A tyrosine on a loop of the target, a HIT domain-containing protein, offered an aromatic ring and backbone hydrogen-bonding groups to an 85-residue helical minibinder. The structures and binding effects described here, however plausible, were all computed and never measured.

Target sequence: MKTIFSKIINKEIKADIVYEDDDIIAFKDIYPAAPIHILFVPKKEIQNLAYATEDDLILLGKIQLAIAKVARDLGIDKEGYRVVSNIGDFGGQTVQQMHYHLLGGKKLGTKMD

Starting binder: GRFLGLPVEVIMEAARRLEDPEEVARFAIGVLEEYRPYVSEELYQKAVADLREAAARGDPQTITSLRYILYGYFVQFAEAYERSQ

This is the structural model for those sequences.
Amino acid sequence: MKTIFSKIINKEIKADIVYEDDDIIAFKDIYPAAPIHILFVPKKEIQNLAYATEDDLILLGKIQLAIAKVARDLGIDKEGYRVVSNIGDFGGQTVQQMHYHLLGGKKLGTKMD
Amino acid sequence: GRFLGLPVEVIMEAARRLEDPEEVARFAIGVLEEYRPYVSEELYQKAVADLREAAARGDPQTITSLRYILYGYFVQFAEAYERSQ
Repeated sequence: MKTIFSKIINKEIKADIVYEDDDIIAFKDIYPAAPIHILFVPKKEIQNLAYATEDDLILLGKIQLAIAKVARDLGIDKEGYRVVSNIGDFGGQTVQQMHYHLLGGKKLGTKMD
Repeated sequence: GRFLGLPVEVIMEAARRLEDPEEVARFAIGVLEEYRPYVSEELYQKAVADLREAAARGDPQTITSLRYILYGYFVQFAEAYERSQ
């Protein structure tokens, strides 16, 4: 089922795009939880990590490397950042399309909830 | 208008405080309507249609969808308004 992130990928609505290649789009969260809060979304429609298969091995790696590249480009690689993907209702997933959060630009707490 | 020239952050914070999808949709349409003279009619009608379609789905993602739709169109509408000044 198509989500709002599908509309962003297809350029049907605008987002503040920070990075994009053939496989991945990254854009700013509309309600940032930190000074840097960017969502990384694979263009392949996968609901979340629980639905990934061996065919997604390279894509999953590409997502992590894109996050690291953007963090470096934004100058938060040395001070540190957090990468989160929420899986399912108990994991706090509100958009049912795989995405990773990059959070940084301030000291983050160690509480995981 | 009440919303002309306001920063996107102010608009989005107002939208965040609304808990009812129908209220979010009405708020979003009301905001974008103030910008109607500065954008093409086709773009305005597309924005309203997307908001109404999202509101009609009634699924757990509806509020999040409306907020992203509002954000995406507001940025475009605000840019058009600024160019007209």

At the start, binder Met12 and Arg16 in helix 1 lay against target Tyr31 and hydrogen-bonded to its backbone. Helix 4 crossed a hydrophobic patch formed by target Ile4, Phe5, Ile8, Ile13 and Ile30. Each candidate was built on the baseline, the best design so far, and its substitutions were dropped unless it became the new baseline. Below, target residues are labelled as such, and all others are the binder's.

## Candidate 1

Glu13Ile changed a helix 1 residue that grazed target Tyr31, and Glu53Asn a helix 3 residue that grazed target Lys7. Judged against the baseline, the predicted hold was far looser. Neither new side chain made steady contact, and Arg16 and Gln61 lost their hydrogen bonds to the target backbone. Removing negative charge near the lysine may have contributed.

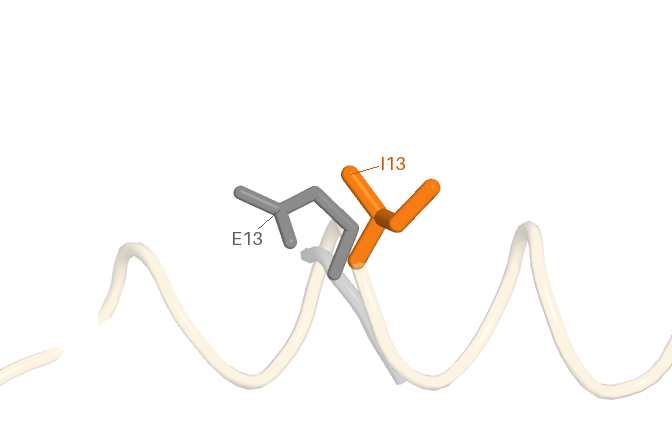
Glu13Ile, with the old side chain gray and the new one orange; target residues, blue in other close-ups, are too distant to appear. Only one of the repeated predictions is pictured each time, with dashes for its possible hydrogen bonds; the discussion ignores those that don't recur across predictions.

## Candidate 2

Met12Leu altered a partner of target Tyr31, while Tyr68Gln removed the helix 4 ring lying on target Ile4, Phe5, Ile8 and Ile30. The complex was predicted to bind less tightly than the baseline. Leu12 kept its backbone hydrogen bond, but Arg16 did not, and Gln68 missed target Phe5. A polar amide probably covered the hydrophobic patch less well.

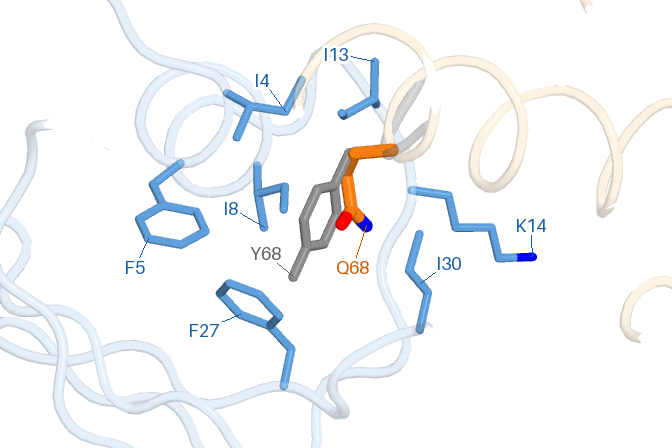
Tyr68Gln with target Ile4, Phe5, Ile8 and Ile30.

## Candidate 3

Glu13Lys reversed a charge near target Tyr31, and Gln76Met replaced a helix 4 residue resting on target Lys14. The modelled hold was essentially unchanged, so the baseline stayed. Met76 kept the lysine contact, suggesting that the amide was dispensable. Elsewhere, Lys46 and Asp50 formed salt bridges with target Glu12 and Lys7, respectively, perhaps offset by Lys46 approaching the like charge of that lysine.

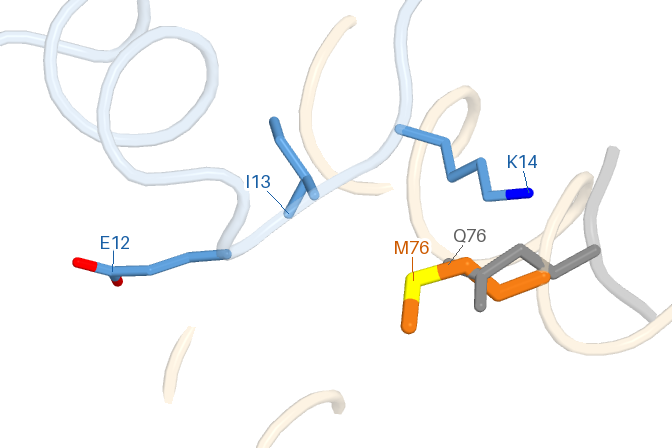
Gln76Met with target Glu12, Ile13 and Lys14.

## Candidate 4

In helix 4, Arg67Met replaced a side chain lying against target Tyr31, and Glu79Ala one that brushed target Lys14. When these were modelled, the complex was greatly destabilized. The binder shifted, neither new residue made steady contact, and Met12 and Arg16 lost their hydrogen bonds to target Tyr31. The arginine may have helped position that loop.

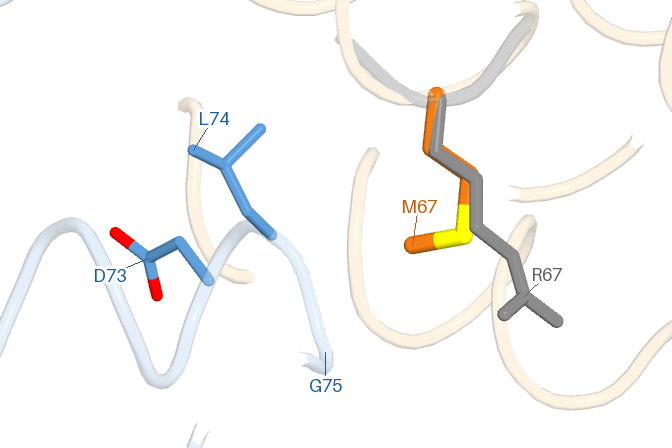
Arg67Met, with the old binder laid onto the new pose, near target Asp73, Leu74 and Gly75.

## Candidate 5

Gly72Tyr added a ring where helix 4 skimmed target Lys14, and Tyr73Val removed one from target Ile13. The predicted hold was much looser than the baseline's. Tyr72 touched a broad area, including target Ile8 and Ile13 through Asp16, and hydrogen-bonded to the backbone of target Lys28. However, Val73 made no steady contact, Tyr68 left target Ile8, and Tyr71 left target Asp16. The added bulk may have displaced its neighbours.

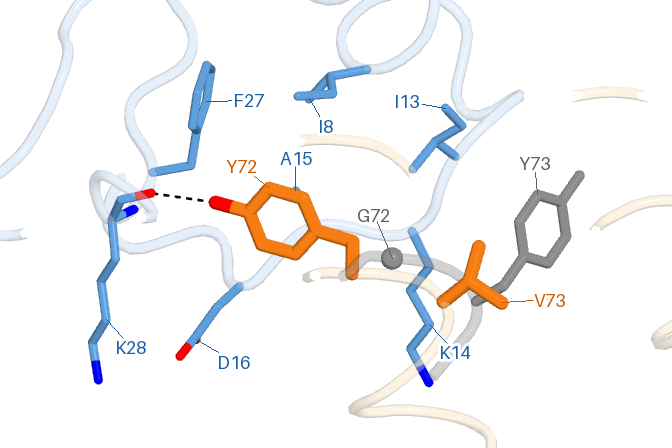
Gly72Tyr and Tyr73Val with target Ile8, Ile13, Lys14, Asp16 and Lys28.

## Candidate 6

Gly72Tyr, beside target Lys14, was paired with Arg16Met, which changed a hydrogen-bonding partner of target Tyr31. The complex was predicted to bind far less tightly. No reliable arrangement emerged, so contacts could not be assigned. Crowding at position 72 and loss of the arginine were both possible causes.

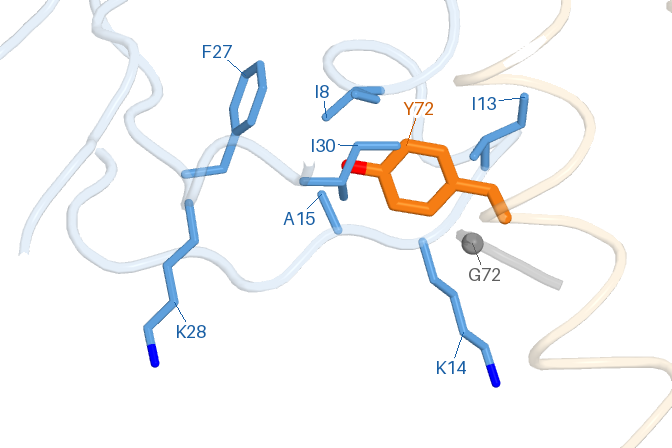
Gly72Tyr with target Ile13, Lys14, Ala15 and Lys28.

## Candidate 7

Glu13Ser and Ala15Leu changed helix 1 residues at the fringe of target Tyr31. With these, the computed hold loosened. Ser13 had no steady partner, and Leu15 still only grazed the tyrosine. Arg16 lost its backbone hydrogen bond, hinting that helix 1 sat less favorably.

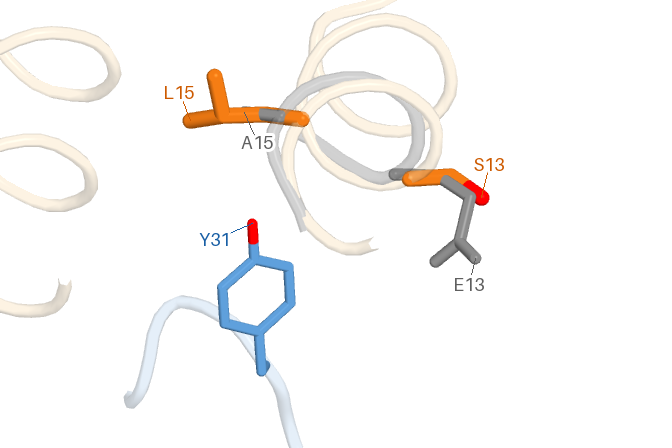
Ala15Leu and Glu13Ser with target Tyr31.

## Candidate 8

Gln61Asn shortened a helix 4 residue that touched target Val95 and Gln96 and hydrogen-bonded to the latter's backbone. Arg67Leu changed a partner of target Tyr31. In the model, the complex was destabilized. Asn61 bonded to the backbone of target Thr94 instead, and Leu67 touched target Ile30 and Tyr31, while Met12 lost the tyrosine. Shorter side chains seemed to rearrange the contacts at both loops.

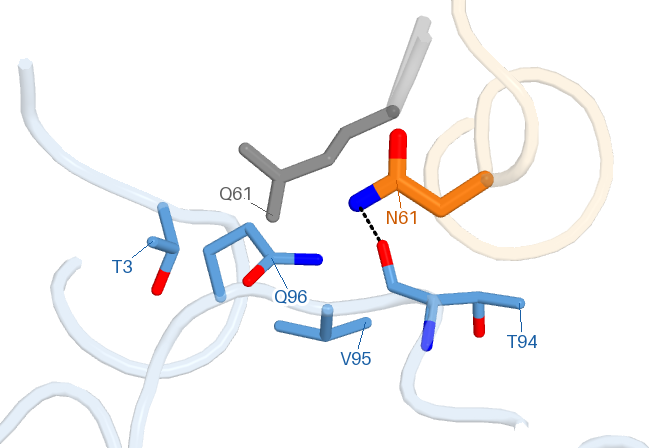
Gln61Asn with target Thr94, Val95 and Gln96.

## Candidate 9

Ser65Phe enlarged a helix 4 residue just reaching target Ile4, and Arg67Ile put a branched side chain in place of the arginine on target Tyr31. Against the baseline, the expected hold was far looser. Phe65 met target Thr3 and Ile4, and Ile67 met target Ile30 and Tyr31. Yet Met12 and Arg16 lost their hydrogen bonds to the tyrosine, a loss that the extra hydrophobic contact apparently could not repay.

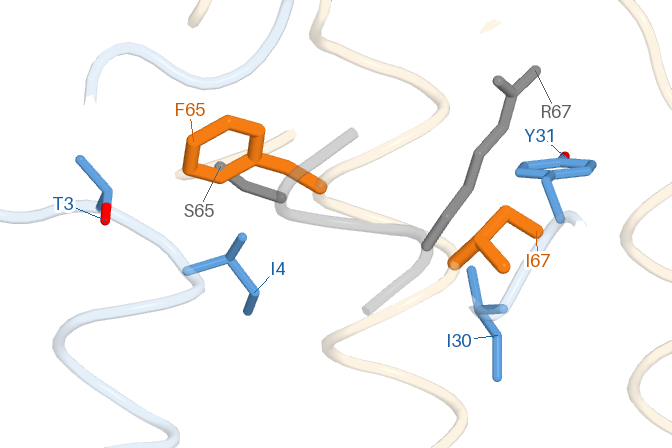
Ser65Phe and Arg67Ile with target Thr3, Ile4, Ile30 and Tyr31.

## Candidate 10

Arg57Glu reversed a helix 3 charge near target Met1 and Lys2, and Gln61Met removed the amide bonded to the backbone of target Gln96. The complex was predicted to bind much less tightly. Glu57 found no steady partner, and Tyr71 left target Asp16. Met61 rested on target Thr94 and Val95 without a hydrogen bond, suggesting that this loop favored a polar tip.

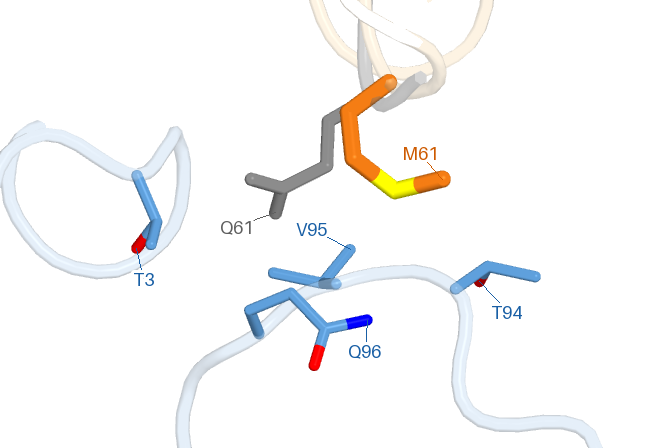
Gln61Met with target Thr94, Val95 and Gln96.

## Candidate 11

Arg67Lys preserved the charge against target Tyr31, while Glu79Arg reversed the one near target Lys14. The modelled hold loosened sharply. Lys67 still touched the tyrosine, but Arg79 had no steady contact, Arg57 approached the like charge of target Lys7, and Tyr71 lost its hydrogen bond. Repulsion may have mattered, as may the loss of arginine's flat guanidinium group beside the ring.

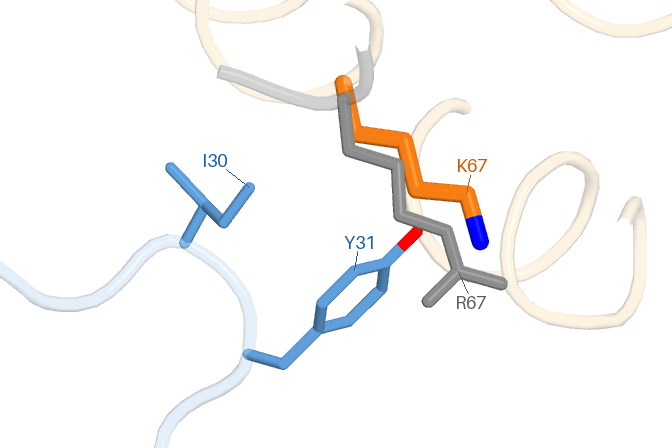
Arg67Lys with target Ile30 and Tyr31.

## Candidate 12

Ser65Gly trimmed a residue skimming target Ile4, and Ile69Thr changed a helix 4 side chain seated on target Ile4 and Ile13. Modelling showed a strongly destabilized complex. Both new residues only grazed target Ile4, and Tyr71 left target Asp16. Threonine probably covered too little hydrophobic surface, and glycine may have weakened the helix.

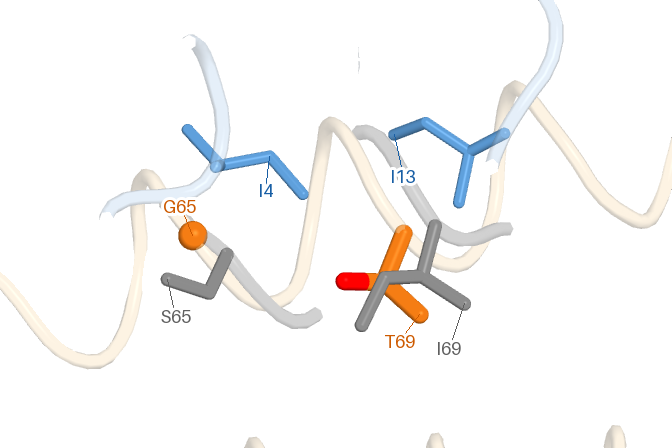
Ile69Thr and Ser65Gly with target Ile4 and Ile13.

## Candidate 13

Gln61Glu placed a charge against target Val95 and Gln96, and Tyr73Pro replaced the ring on target Ile13. The predicted hold was far looser than the baseline's. Glu61 kept its packing but lacked the backbone hydrogen bond, and Pro73 made no steady contact. Proline, which cannot donate a helical hydrogen bond, may have distorted helix 4.

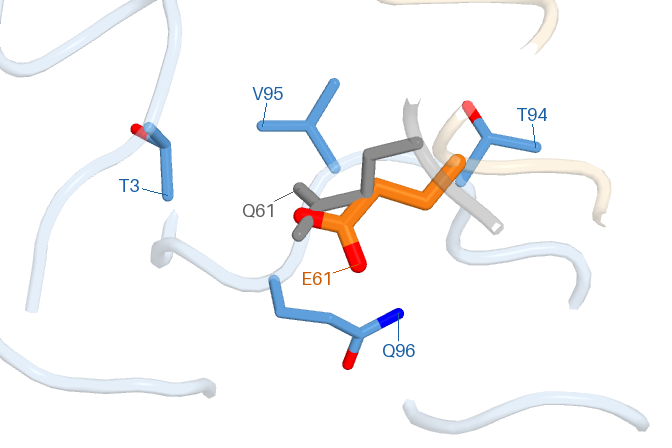
Gln61Glu with target Thr94, Val95 and Gln96.

## Candidate 14

Ser65Asn enlarged the residue beside target Ile4, and Tyr68Phe removed the hydroxyl from the ring on the hydrophobic patch. The complex was computed to bind less tightly. Both positions kept their partners, but Gln61 lost target Val95 and its hydrogen bond to target Gln96. The local contacts did not explain that change.

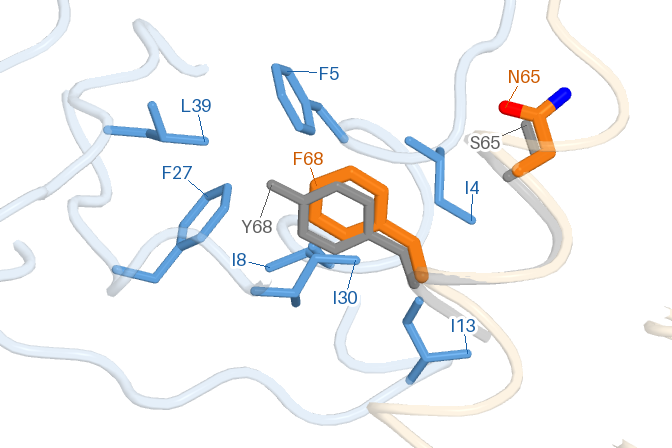
Tyr68Phe and Ser65Asn with target Ile4, Phe5, Ile8 and Ile30.

## Candidate 15

Pro60Arg changed a loop residue just before helix 4 that had no steady target contact. Gln61Glu again altered the partner of target Val95 and Gln96. With these, the predicted hold tightened, and the candidate became the baseline. Arg60 formed a salt bridge with target Asp89, while Glu61 kept both the packing and the hydrogen bond to the backbone of target Gln96. The new charge pair was the likeliest reason, although neither substitution was tried alone.

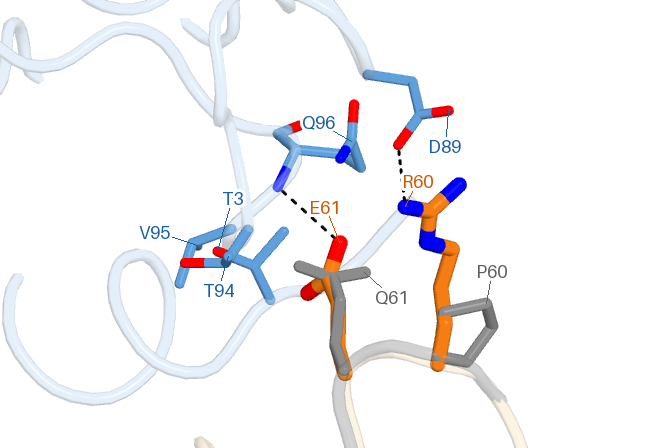
Gln61Glu and Pro60Arg with target Asp89, Val95 and Gln96.

## Candidate 16

Lys46Arg changed a helix 3 residue that, in the new baseline, hydrogen-bonded to the backbone of target Glu12. Ser65Glu added charge beside target Ile4. When these were modelled, the complex was greatly destabilized. Arg46 made no steady contact, and Glu65 pressed against the isoleucine. The lost bond and a carboxylate on hydrophobic surface could each have been costly.

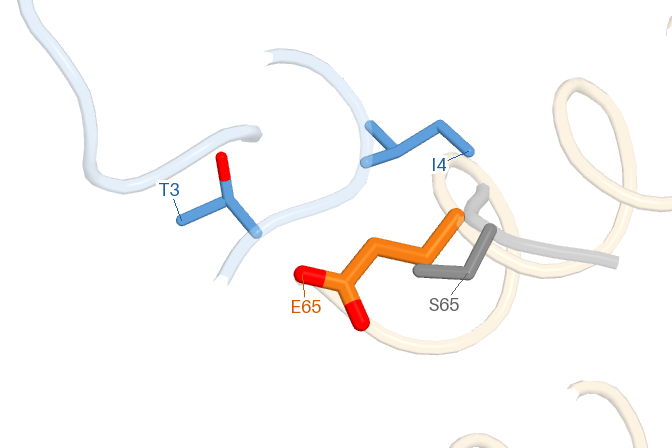
Ser65Glu with target Thr3 and Ile4.

## Candidate 17

Tyr71Leu replaced a helix 4 ring that touched target Ile30 and hydrogen-bonded to target Asp16. Gly72Glu added a side chain near target Lys14. Judged against the baseline, the expected hold was much looser. The binder's placement was too uncertain to assign contacts. As with tyrosine earlier, position 72 may have lacked room.

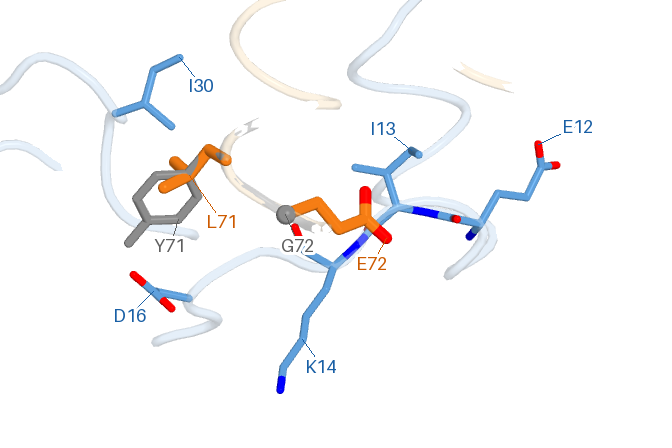
Tyr71Leu and Gly72Glu, laid onto the earlier pose, with target Ile13, Lys14, Asp16 and Ile30.

## Candidate 18

Tyr68Phe altered the ring on the hydrophobic patch, and Tyr71Leu the one spanning target Asp16 and Ile30. The complex was predicted to bind far less tightly. Phe68 kept its partners and added target Phe27, while Leu71 retained only target Ile30. Losing a hydroxyl at 68 or a polar ring at 71 may have been responsible.

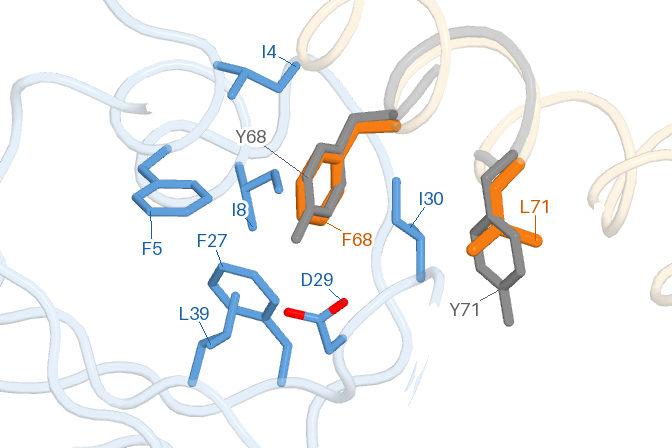
Tyr68Phe and Tyr71Leu with target Ile4, Phe5, Ile8, Phe27 and Ile30.

## Candidate 19

Glu9Arg reversed a helix 1 charge with no steady target contact, and Tyr71His put a smaller ring in place of the one against target Asp16 and Ile30. The modelled hold tightened, making this the baseline. Arg9 had no steady partner either, and His71, like leucine, kept only target Ile30, so the bond to target Asp16 appeared dispensable. The contacts did not explain the gain, which might have come from the compact polar ring or from longer-range electrostatics.

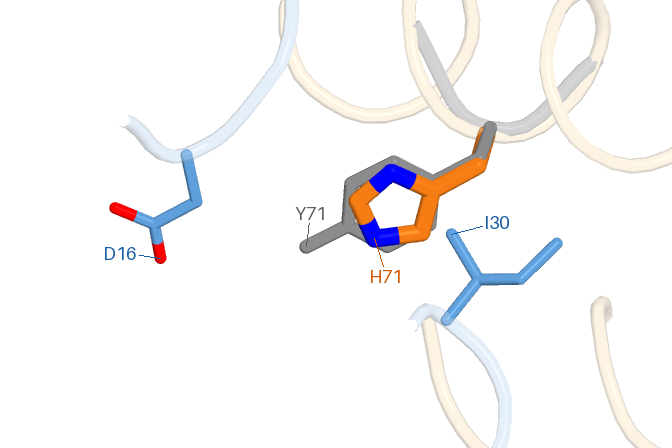
Tyr71His with target Asp16 and Ile30.

## What the predictions favored

Candidate 19 was the best design overall, carrying Glu9Arg, Pro60Arg, Gln61Glu and Tyr71His. Its interface was modelled with confidence, and it was predicted to bind more tightly than the starting binder.

Final binder: GRFLGLPVRVIMEAARRLEDPEEVARFAIGVLEEYRPYVSEELYQKAVADLREAAARGDRETITSLRYILHGYFVQFAEAYERSQ

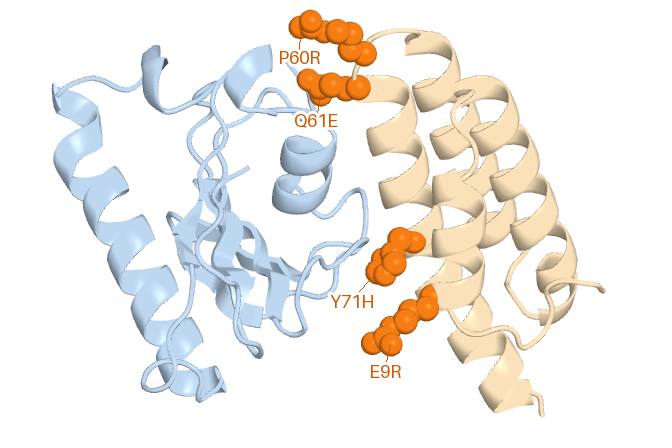
The final complex, with the target pale blue, the binder pale orange and the side chains that differ from the start as orange spheres.

Because substitutions came in pairs, preferences at single positions remained inferences. The predictions favored Tyr68 and Ile69 as large side chains covering the target's hydrophobic patch, with a ring at 71, preferably histidine, against target Ile30. They favored the long side chains of Met12, Arg16 and Arg67 around target Tyr31, with its backbone hydrogen bonds intact. At the edges, they favored Arg60 paired with target Asp89, a polar residue at 61 long enough to reach the backbone of target Gln96, and Lys46 reaching the backbone of target Glu12.

Candidates fared worse in the predictions when they enlarged Gly72, replaced Ser65 or Arg67, put valine or proline in place of Tyr73, or made positions 68 or 69 smaller and more polar. Extra hydrophobic contact was best avoided where it came at the cost of the binder's existing hydrogen bonds to the target backbone.